The starting design was a nanobody modelled against the strands and adjoining loops of an archaeal protein containing an AsnC/Lrp transcription regulator ligand-binding domain. All structures and binding outcomes described here were predicted by computation, and none was measured.

Target sequence: MEISYVLIVSEMGSEQHVIERLQMIDEIKDVNRVWGAYDVVIKVVGPTSDAVRKIIQEKIRTIDGIKTTISLMISR

Starting nanobody: ELQLVESGGGLVQAGGSLTVSCAASGDILLILLSGWSRQAPGKERELVAEILQLGSTNYADTVKGRFTISRDNAKNTLYLQMNSLKPEDTAMYYCAALTVNSGYSRETHWGQGTQVTVSG

Predicted structure:
């Protein structure tokens, strides 16, 4: 199993909508608010690094209201 | 348990320099995001600087060009070099970290703060 944490900046006023959409995605195991320049941190889990990248690209970056994402991969 | 301990605060004259540091100890597999925020009396806490796992940085506009954040991964220690200090930089400076522990769980921690006072 491969794990990535993703930091997310939402468009103004979209933060709750983004959180609610993220909570619907099975591969996301942790959704929490963050301090500083970022709004939300999530934990993405998949069988391979390629699967995790595809989840980020296809299921996360496609959510309306996301301005920026930064992926932080966990090295084993 | 994870602890963040700030040090290096003090009194400095306007135009001077100061380095504050933040030492992290405990169960830390990775530090995903760490940074400095500050709070002056009667004001809201504001972001000063932050550094991502891979070294990318972000600064508040009010400190760009004067402050530099850096990290020593071997010591789990975060630094803020503050140059060209102004009286309006006077604040309590707090370290924060978003970490992953050995159980692959995310944690968020704040330090107790270190006072920086700029006179003149």
């Amino acid at each position: 199993m491969e794990i990535s944490y993703v930091l997310i900046v939402s468009e103004m006023g979209s933060e709750q909508h983004v959180i609610e959409r993220l909570q619907m995605i099975d591969e996301i195991k942790d959704v929490n608010r963050v301090w500083g320049a970022y709004d939300v941190v999530i934990k993405v889990v998949g069988p391979t690094s390629d699967a995790v990248r595809k989840i980020i690209q296809e299921k996360i970056r496609t959510i309306d209201g996301i301005k920026t994402t930064i992926s932080l991969m966990i090295s084993r | 348990e994870l602890q963040l301990v700030e040090s290096g605060g003090g009194l400095v004259q306007a135009g001077g320099s100061l380095t504050v540091s933040c030492a992290a100890s405990g169960d830390i597999l990775l530090i995903l995001l760490s940074g400095w925020s500050r709070q002056a009396p009667g004001k809201e806490r504001e972001l000063v600087a932050e550094i991502l796992q891979l070294g990318s940085t972000n600064y508040a506009d009010t400190v760009k060009g004067r402050f530099t954040i850096s990290r020593d991964n071997a010591k789990n220690t975060l630094y803020l070099q503050m140059n060209s200090l102004k009286p309006e930089d006077t604040a309590m400076y707090y370290c924060a970290a978003l970490t992953v522990n050995s159980g692959y769980s995310r944690e968020t921690h704040w330090g107790q703060g270190t006072q920086v006072t700029v006179s003149g």

Residues are numbered sequentially along each chain, not by an antibody scheme. The binder's Leu33, Ala96, Thr108 and Trp110 gathered around target Trp35, while its Leu33, Glu50 and Leu52 met target Tyr38. In CDR1, Leu30 lay against target Ile74, and Leu32 against target Tyr5 and Leu72. CDR3 reached across the strands, setting Tyr104 against target Ile3 and Ile74 and pairing Arg106 with target Asp30 in a salt bridge. This design served as the reference, the best so far, from which each mutant was made and against which it was judged.

The first mutant combined L52F and Q53L in CDR2 and came out far behind in the prediction. Leu52 had rested on target Tyr38, and Gln53 had only grazed target Leu72 and Met73. The mutant could not be placed reliably on the target. Crowding by the new ring was one possibility, but the two edits could not be separated.

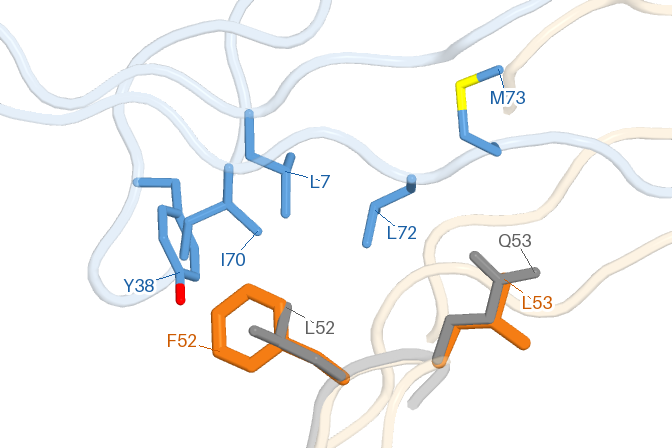
L52F and Q53L are overlaid on the reference pose, with old side chains gray, new ones orange, and target residues including Tyr38, Leu72 and Met73 blue. Dashes in these pictures mark polar contacts in a single prediction; only those that persist from model to model count as bonds in the text.

L33N with T108R also fell far behind. Leu33 in CDR1 and Thr108 in CDR3 had both touched target Trp35, and Leu33 had reached target Tyr38 as well. No dependable binding mode emerged, perhaps because an amide and a long, charged side chain made poor surroundings for these aromatic rings.

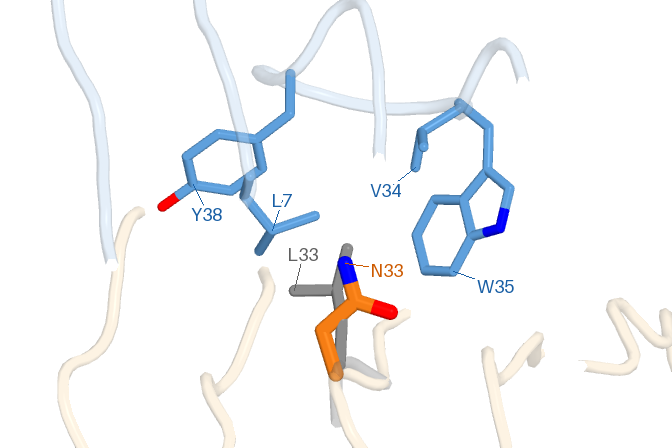
L33N is overlaid on the reference pose near target Trp35 and Tyr38.

Y104H alone put the design far behind in the prediction. Besides packing against target Ile3 and Ile74, Tyr104 had made backbone hydrogen bonds to target Tyr5 and Lys43. With histidine, the nanobody's position became uncertain. The smaller, more polar ring probably covered the two isoleucines less well.

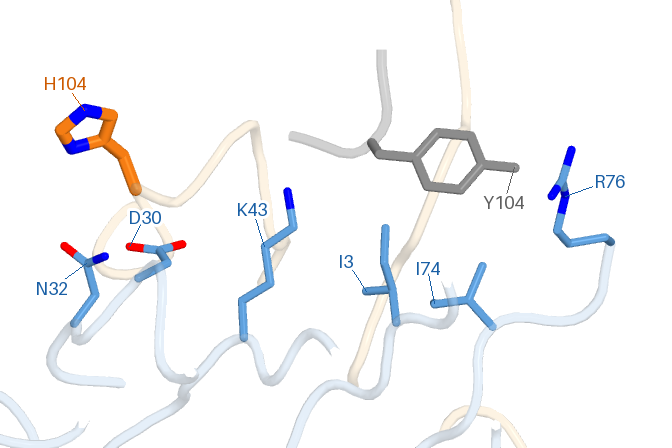
Y104H is set on the reference pose among target Ile3, Lys43 and Ile74.

The mutant Q53F came out far behind. The glutamine had made only glancing contact with target Leu72 and Met73, yet phenylalanine left no convincing model of the complex. So slight an original contact did not explain so large a loss.

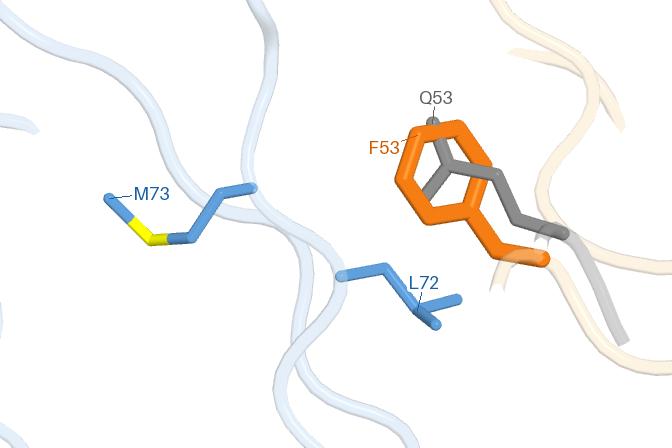
Q53F is overlaid on the reference pose beside target Leu72 and Met73.

L52T came out far ahead in the prediction and became the reference. Threonine packed on target Tyr38 as leucine had, and the differences lay elsewhere. Binder Leu54 now met target Leu72 and binder Asn58 met target Ala37, although binder Arg106 lost its packing on target Tyr5. Threonine branches at the beta carbon, next to the backbone, and this shape may have let CDR2 settle more closely.

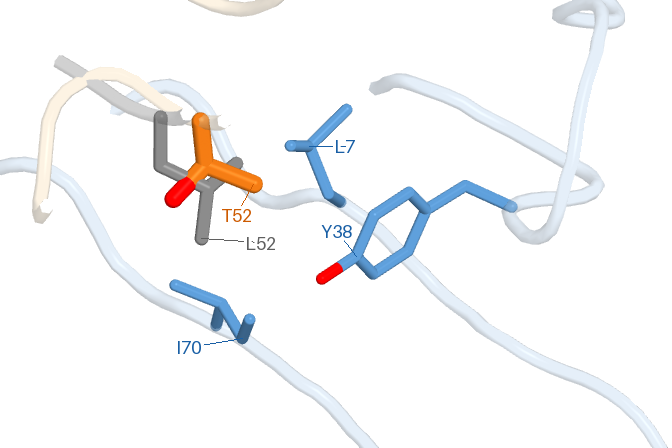
L52T is shown with target Leu7, Tyr38 and Ile70.

Pairing T52Y with A96V left the design far behind the new reference. Thr52 had sat on target Tyr38, and Ala96 of CDR3 on target Trp35. Both edits added bulk where the surfaces already met, so either might have been responsible for the absence of a reliable pose.

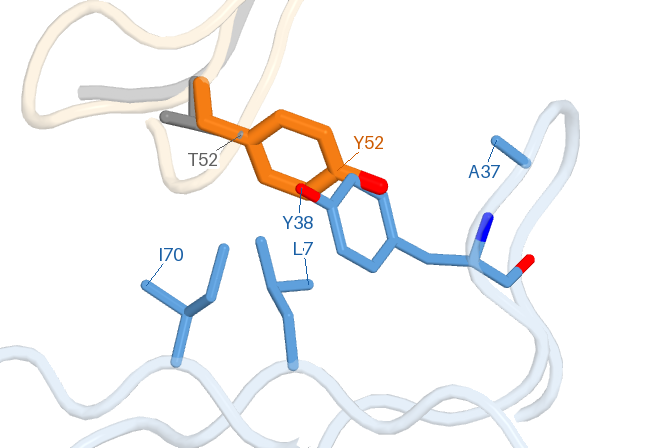
T52Y is laid onto the reference pose near target Leu7, Tyr38 and Ile70.

T52I came out about level in the prediction, and Thr52 was retained. Isoleucine kept the contact with target Tyr38 and added target Leu7 and Ile70, without evident benefit. Since isoleucine is beta-branched like threonine but as large and nonpolar as leucine, branching seemed to matter more here than the hydroxyl group.

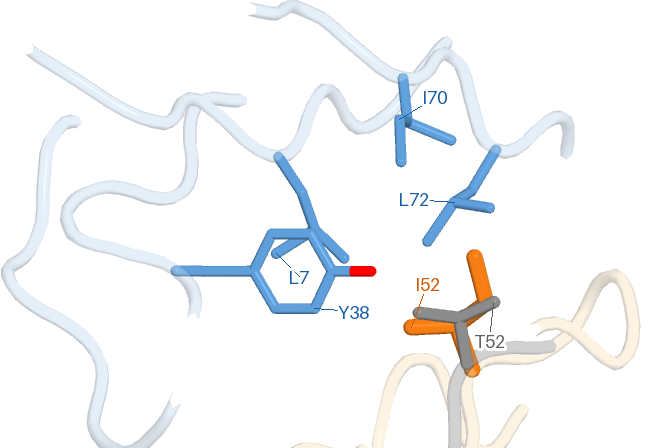
T52I appears beside target Leu7, Tyr38, Ile70 and Leu72.

With E50F, the design dropped far behind. Glu50 in CDR2 had packed against target Gly36 and Tyr38 and hydrogen-bonded to the backbone of target Ala37. Phenylalanine has no side-chain group able to make that bond, a likely reason why the mutant found no well-defined position.

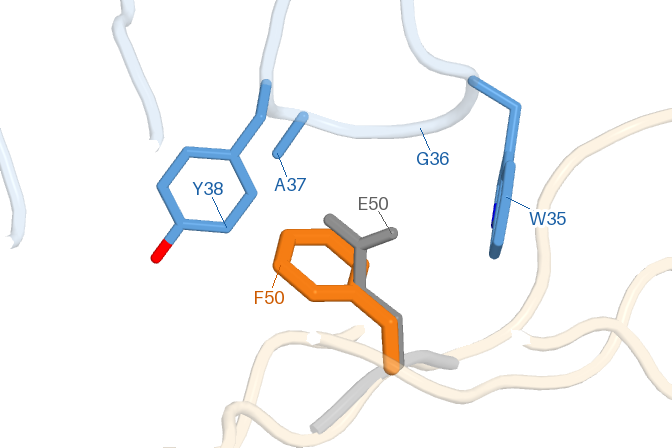
E50F is overlaid on the reference pose at target Trp35, Gly36, Ala37 and Tyr38.

T52L together with S56T came out far behind in the prediction. Leu52 touched target Tyr38 and Ile70, while Thr56 made no steady contact where serine had brushed target Tyr38. The binder's Arg106 regained target Tyr5, but its Glu50, Leu54 and Asn58 lost their packing on target Gly36, Leu72 and Ala37, respectively. This largely reversed the effects of L52T, which pointed to the leucine without clearing S56T.

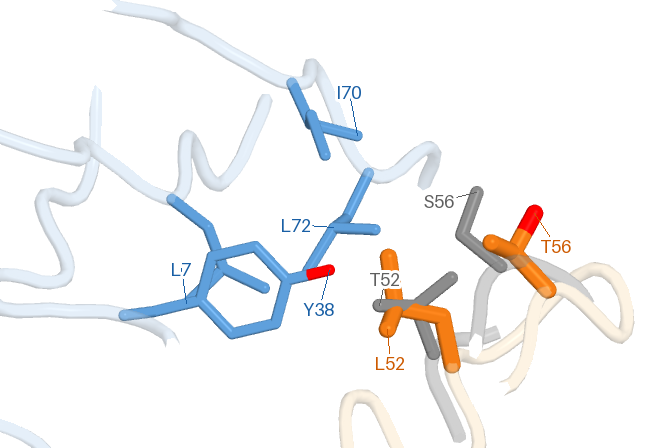
T52L and S56T are shown with target Leu7, Tyr38, Ile70 and Leu72.

The combination of N58D and Y104R trailed the reference by a wide margin. Asn58 in CDR2 had lain against target Ala37, and Tyr104 against target Ile3 and Ile74. The mutant had no trustworthy pose. Each edit put a charge at a nonpolar contact, and either could have been costly.

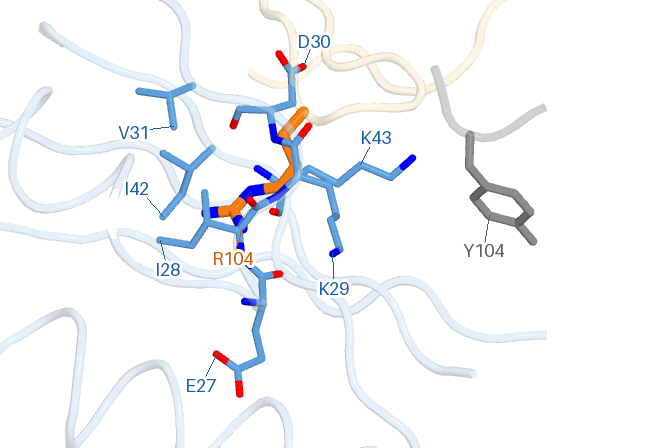
Y104R is laid onto the reference pose with target residues including Lys29, Asp30 and Lys43.

L32H with Y104E likewise came out far behind. Leu32 had spanned target Tyr5 and Leu72, and Tyr104 had covered target Ile3 and Ile74. The complex could no longer be modelled with confidence, plausibly because more polar side chains had replaced two hydrophobic contacts at once.

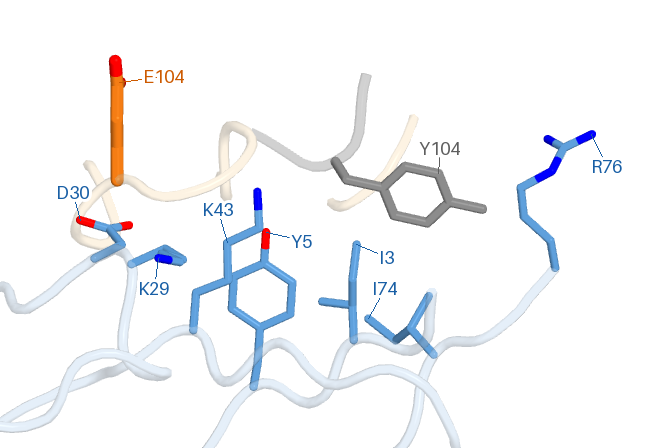
Y104E is set on the reference pose near target Ile3, Tyr5, Lys43 and Ile74.

Q53F, now made alongside Thr52, fell far behind in the prediction. This time a pose was retained, with phenylalanine packing on target Leu72 as glutamine did in the reference, and binder Arg106 regaining target Tyr5. These contacts did not account for the result, but the ring had now been disfavored in two backgrounds.

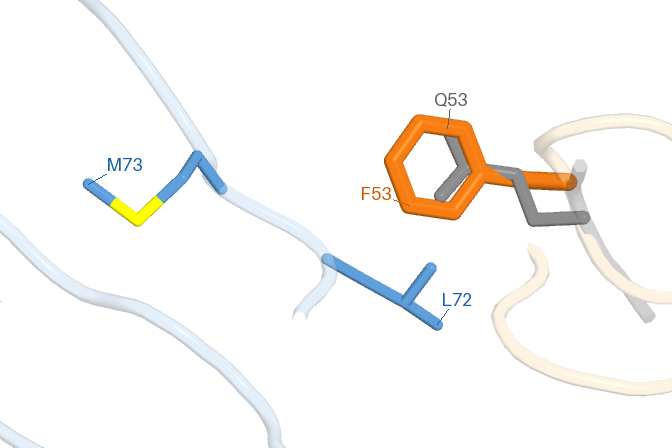
Q53F is shown against target Leu72 and Met73.

L30A with S56I came out ahead in the prediction, and both edits joined Thr52 in the reference. Ala30 scarcely reached target Ile74, but the neighboring binder residue Leu29 took up that contact. In CDR2, Ile56 packed on target Ile70, where serine had only skimmed target Tyr38. Binder Thr52 also gained target Leu7, and binder Asn58 formed a hydrogen bond to target Tyr38. The new pairing of isoleucines was a plausible source of the gain, although neither edit was tested alone.

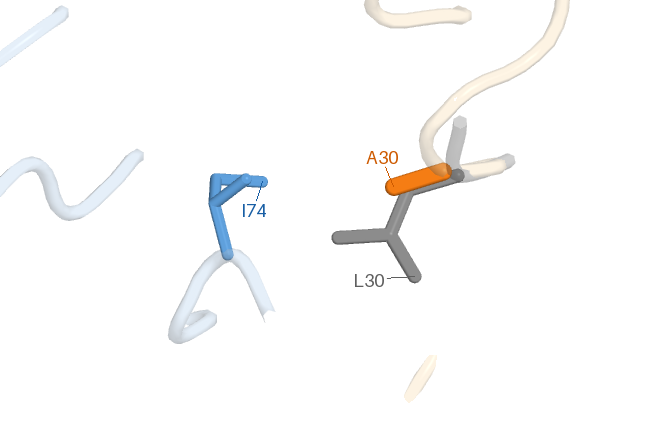
L30A is shown next to target Ile74.

A30L with Y104V landed far behind this reference. Leu30 recovered its packing on target Ile74, while binder Leu29 lost that contact and binder Thr52 lost target Leu7. Val104 merely grazed target Ile3, Tyr5, Lys43 and Arg76, without the tyrosine's packing or backbone hydrogen bonds. Valine seemed too short to hold this part of CDR3 in place, though A30L may have contributed to the loss.

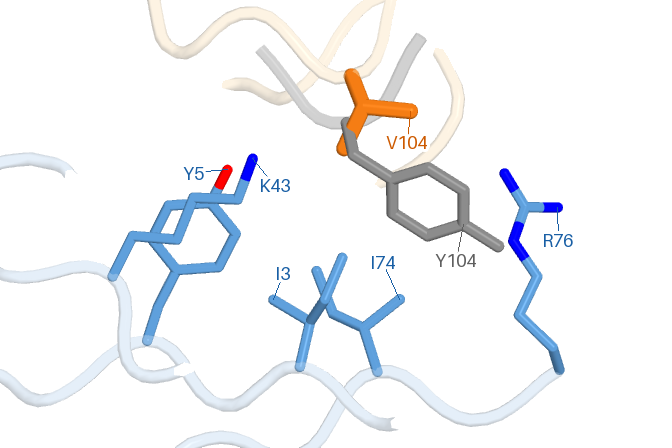
Y104V appears among target Ile3, Tyr5, Lys43, Ile74 and Arg76.

The mutant carrying Q53V and A97S came out behind in the prediction. In the current reference, Gln53 both packed on target Leu72 and hydrogen-bonded to the backbone of target Met73, and valine kept only the packing. Binder Leu54 shifted from target Leu72 to Ile70, binder Asn58 lost its bond to target Tyr38, and binder Arg106 gained a backbone hydrogen bond to target Tyr5. Ser97, like alanine, hardly touched target Trp35. The lost CDR2 bonds offered a possible explanation, but the edits were not separated.

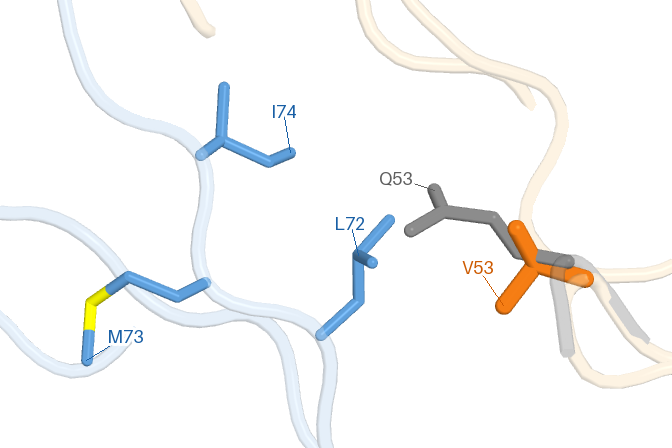
Q53V is shown with target Leu72, Met73 and Ile74.

A97L left the prediction essentially unchanged and was not carried forward. Alanine and leucine at this CDR3 position each made only marginal contact with target Trp35, which suggested that the extra bulk lay away from the interface.

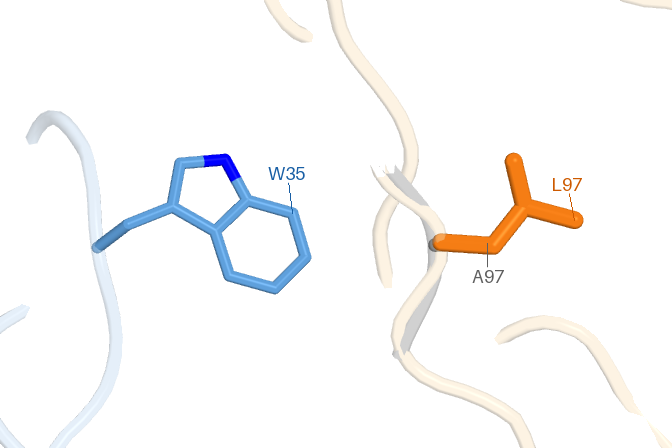
A97L is shown near target Trp35.

L32K with N58R came out far behind. Leu32 had packed on target Tyr5 and Leu72, while Asn58 had touched target Ala37 and hydrogen-bonded to target Tyr38. No reliable complex was predicted. Long, positively charged side chains may have suited neither site, but their separate effects were unknown.

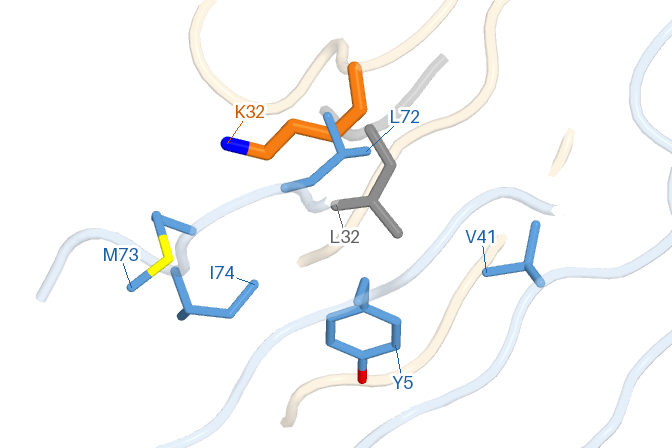
L32K is overlaid on the reference pose near target Tyr5, Val41 and Leu72.

The best design overall carried L30A, L52T and S56I. It came out far ahead of the start in the prediction, with a confidently modelled interface.

Final nanobody: ELQLVESGGGLVQAGGSLTVSCAASGDILAILLSGWSRQAPGKERELVAEITQLGITNYADTVKGRFTISRDNAKNTLYLQMNSLKPEDTAMYYCAALTVNSGYSRETHWGQGTQVTVSG

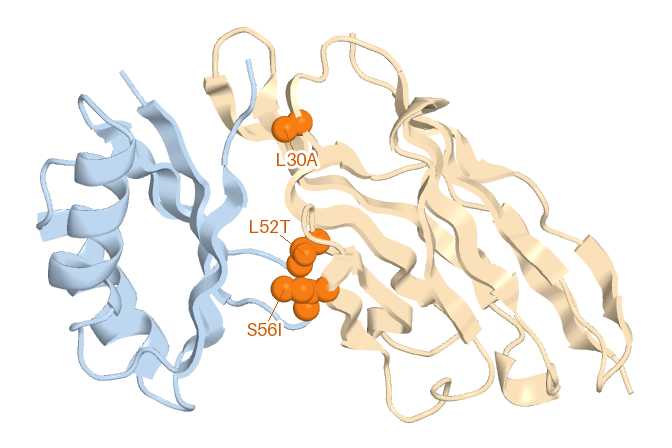
The final complex is shown with the target pale blue, the binder pale orange, and the side chains changed by L30A, L52T and S56I as orange spheres.

Taken together, the predictions favored a binder that covered the target's nonpolar strands and enclosed its aromatic loop. On the strands, binder Leu32 and Val100 met target Tyr5, binder Leu32 and Leu54 met target Leu72, and binder Ile56 met target Ile70. A small residue at binder position 30 was acceptable with Leu29 covering target Ile74. At the loop, the binder's Leu33, Ala96, Leu98, Thr108 and Trp110 surrounded target Trp35, and target Tyr38 was best matched by a beta-branched threonine or isoleucine at binder position 52. Tyrosine was preferred at binder position 104, where every mutant that replaced it fell far behind.

The favored polar side chains had specific partners. The binder's Glu50 and Gln53 bonded to the target backbone, its Asn58 to target Tyr38, and its Arg106, which was never varied, to target Asp30 and Asn32. The predictions argued against leucine at binder position 52 and phenylalanine at 50 or 53. On the weaker evidence of paired edits, they also argued against aromatic rings at 52, polar replacements for Leu32 or Leu33, charge at 58, and added bulk or charge at 96 and 108, beside target Trp35.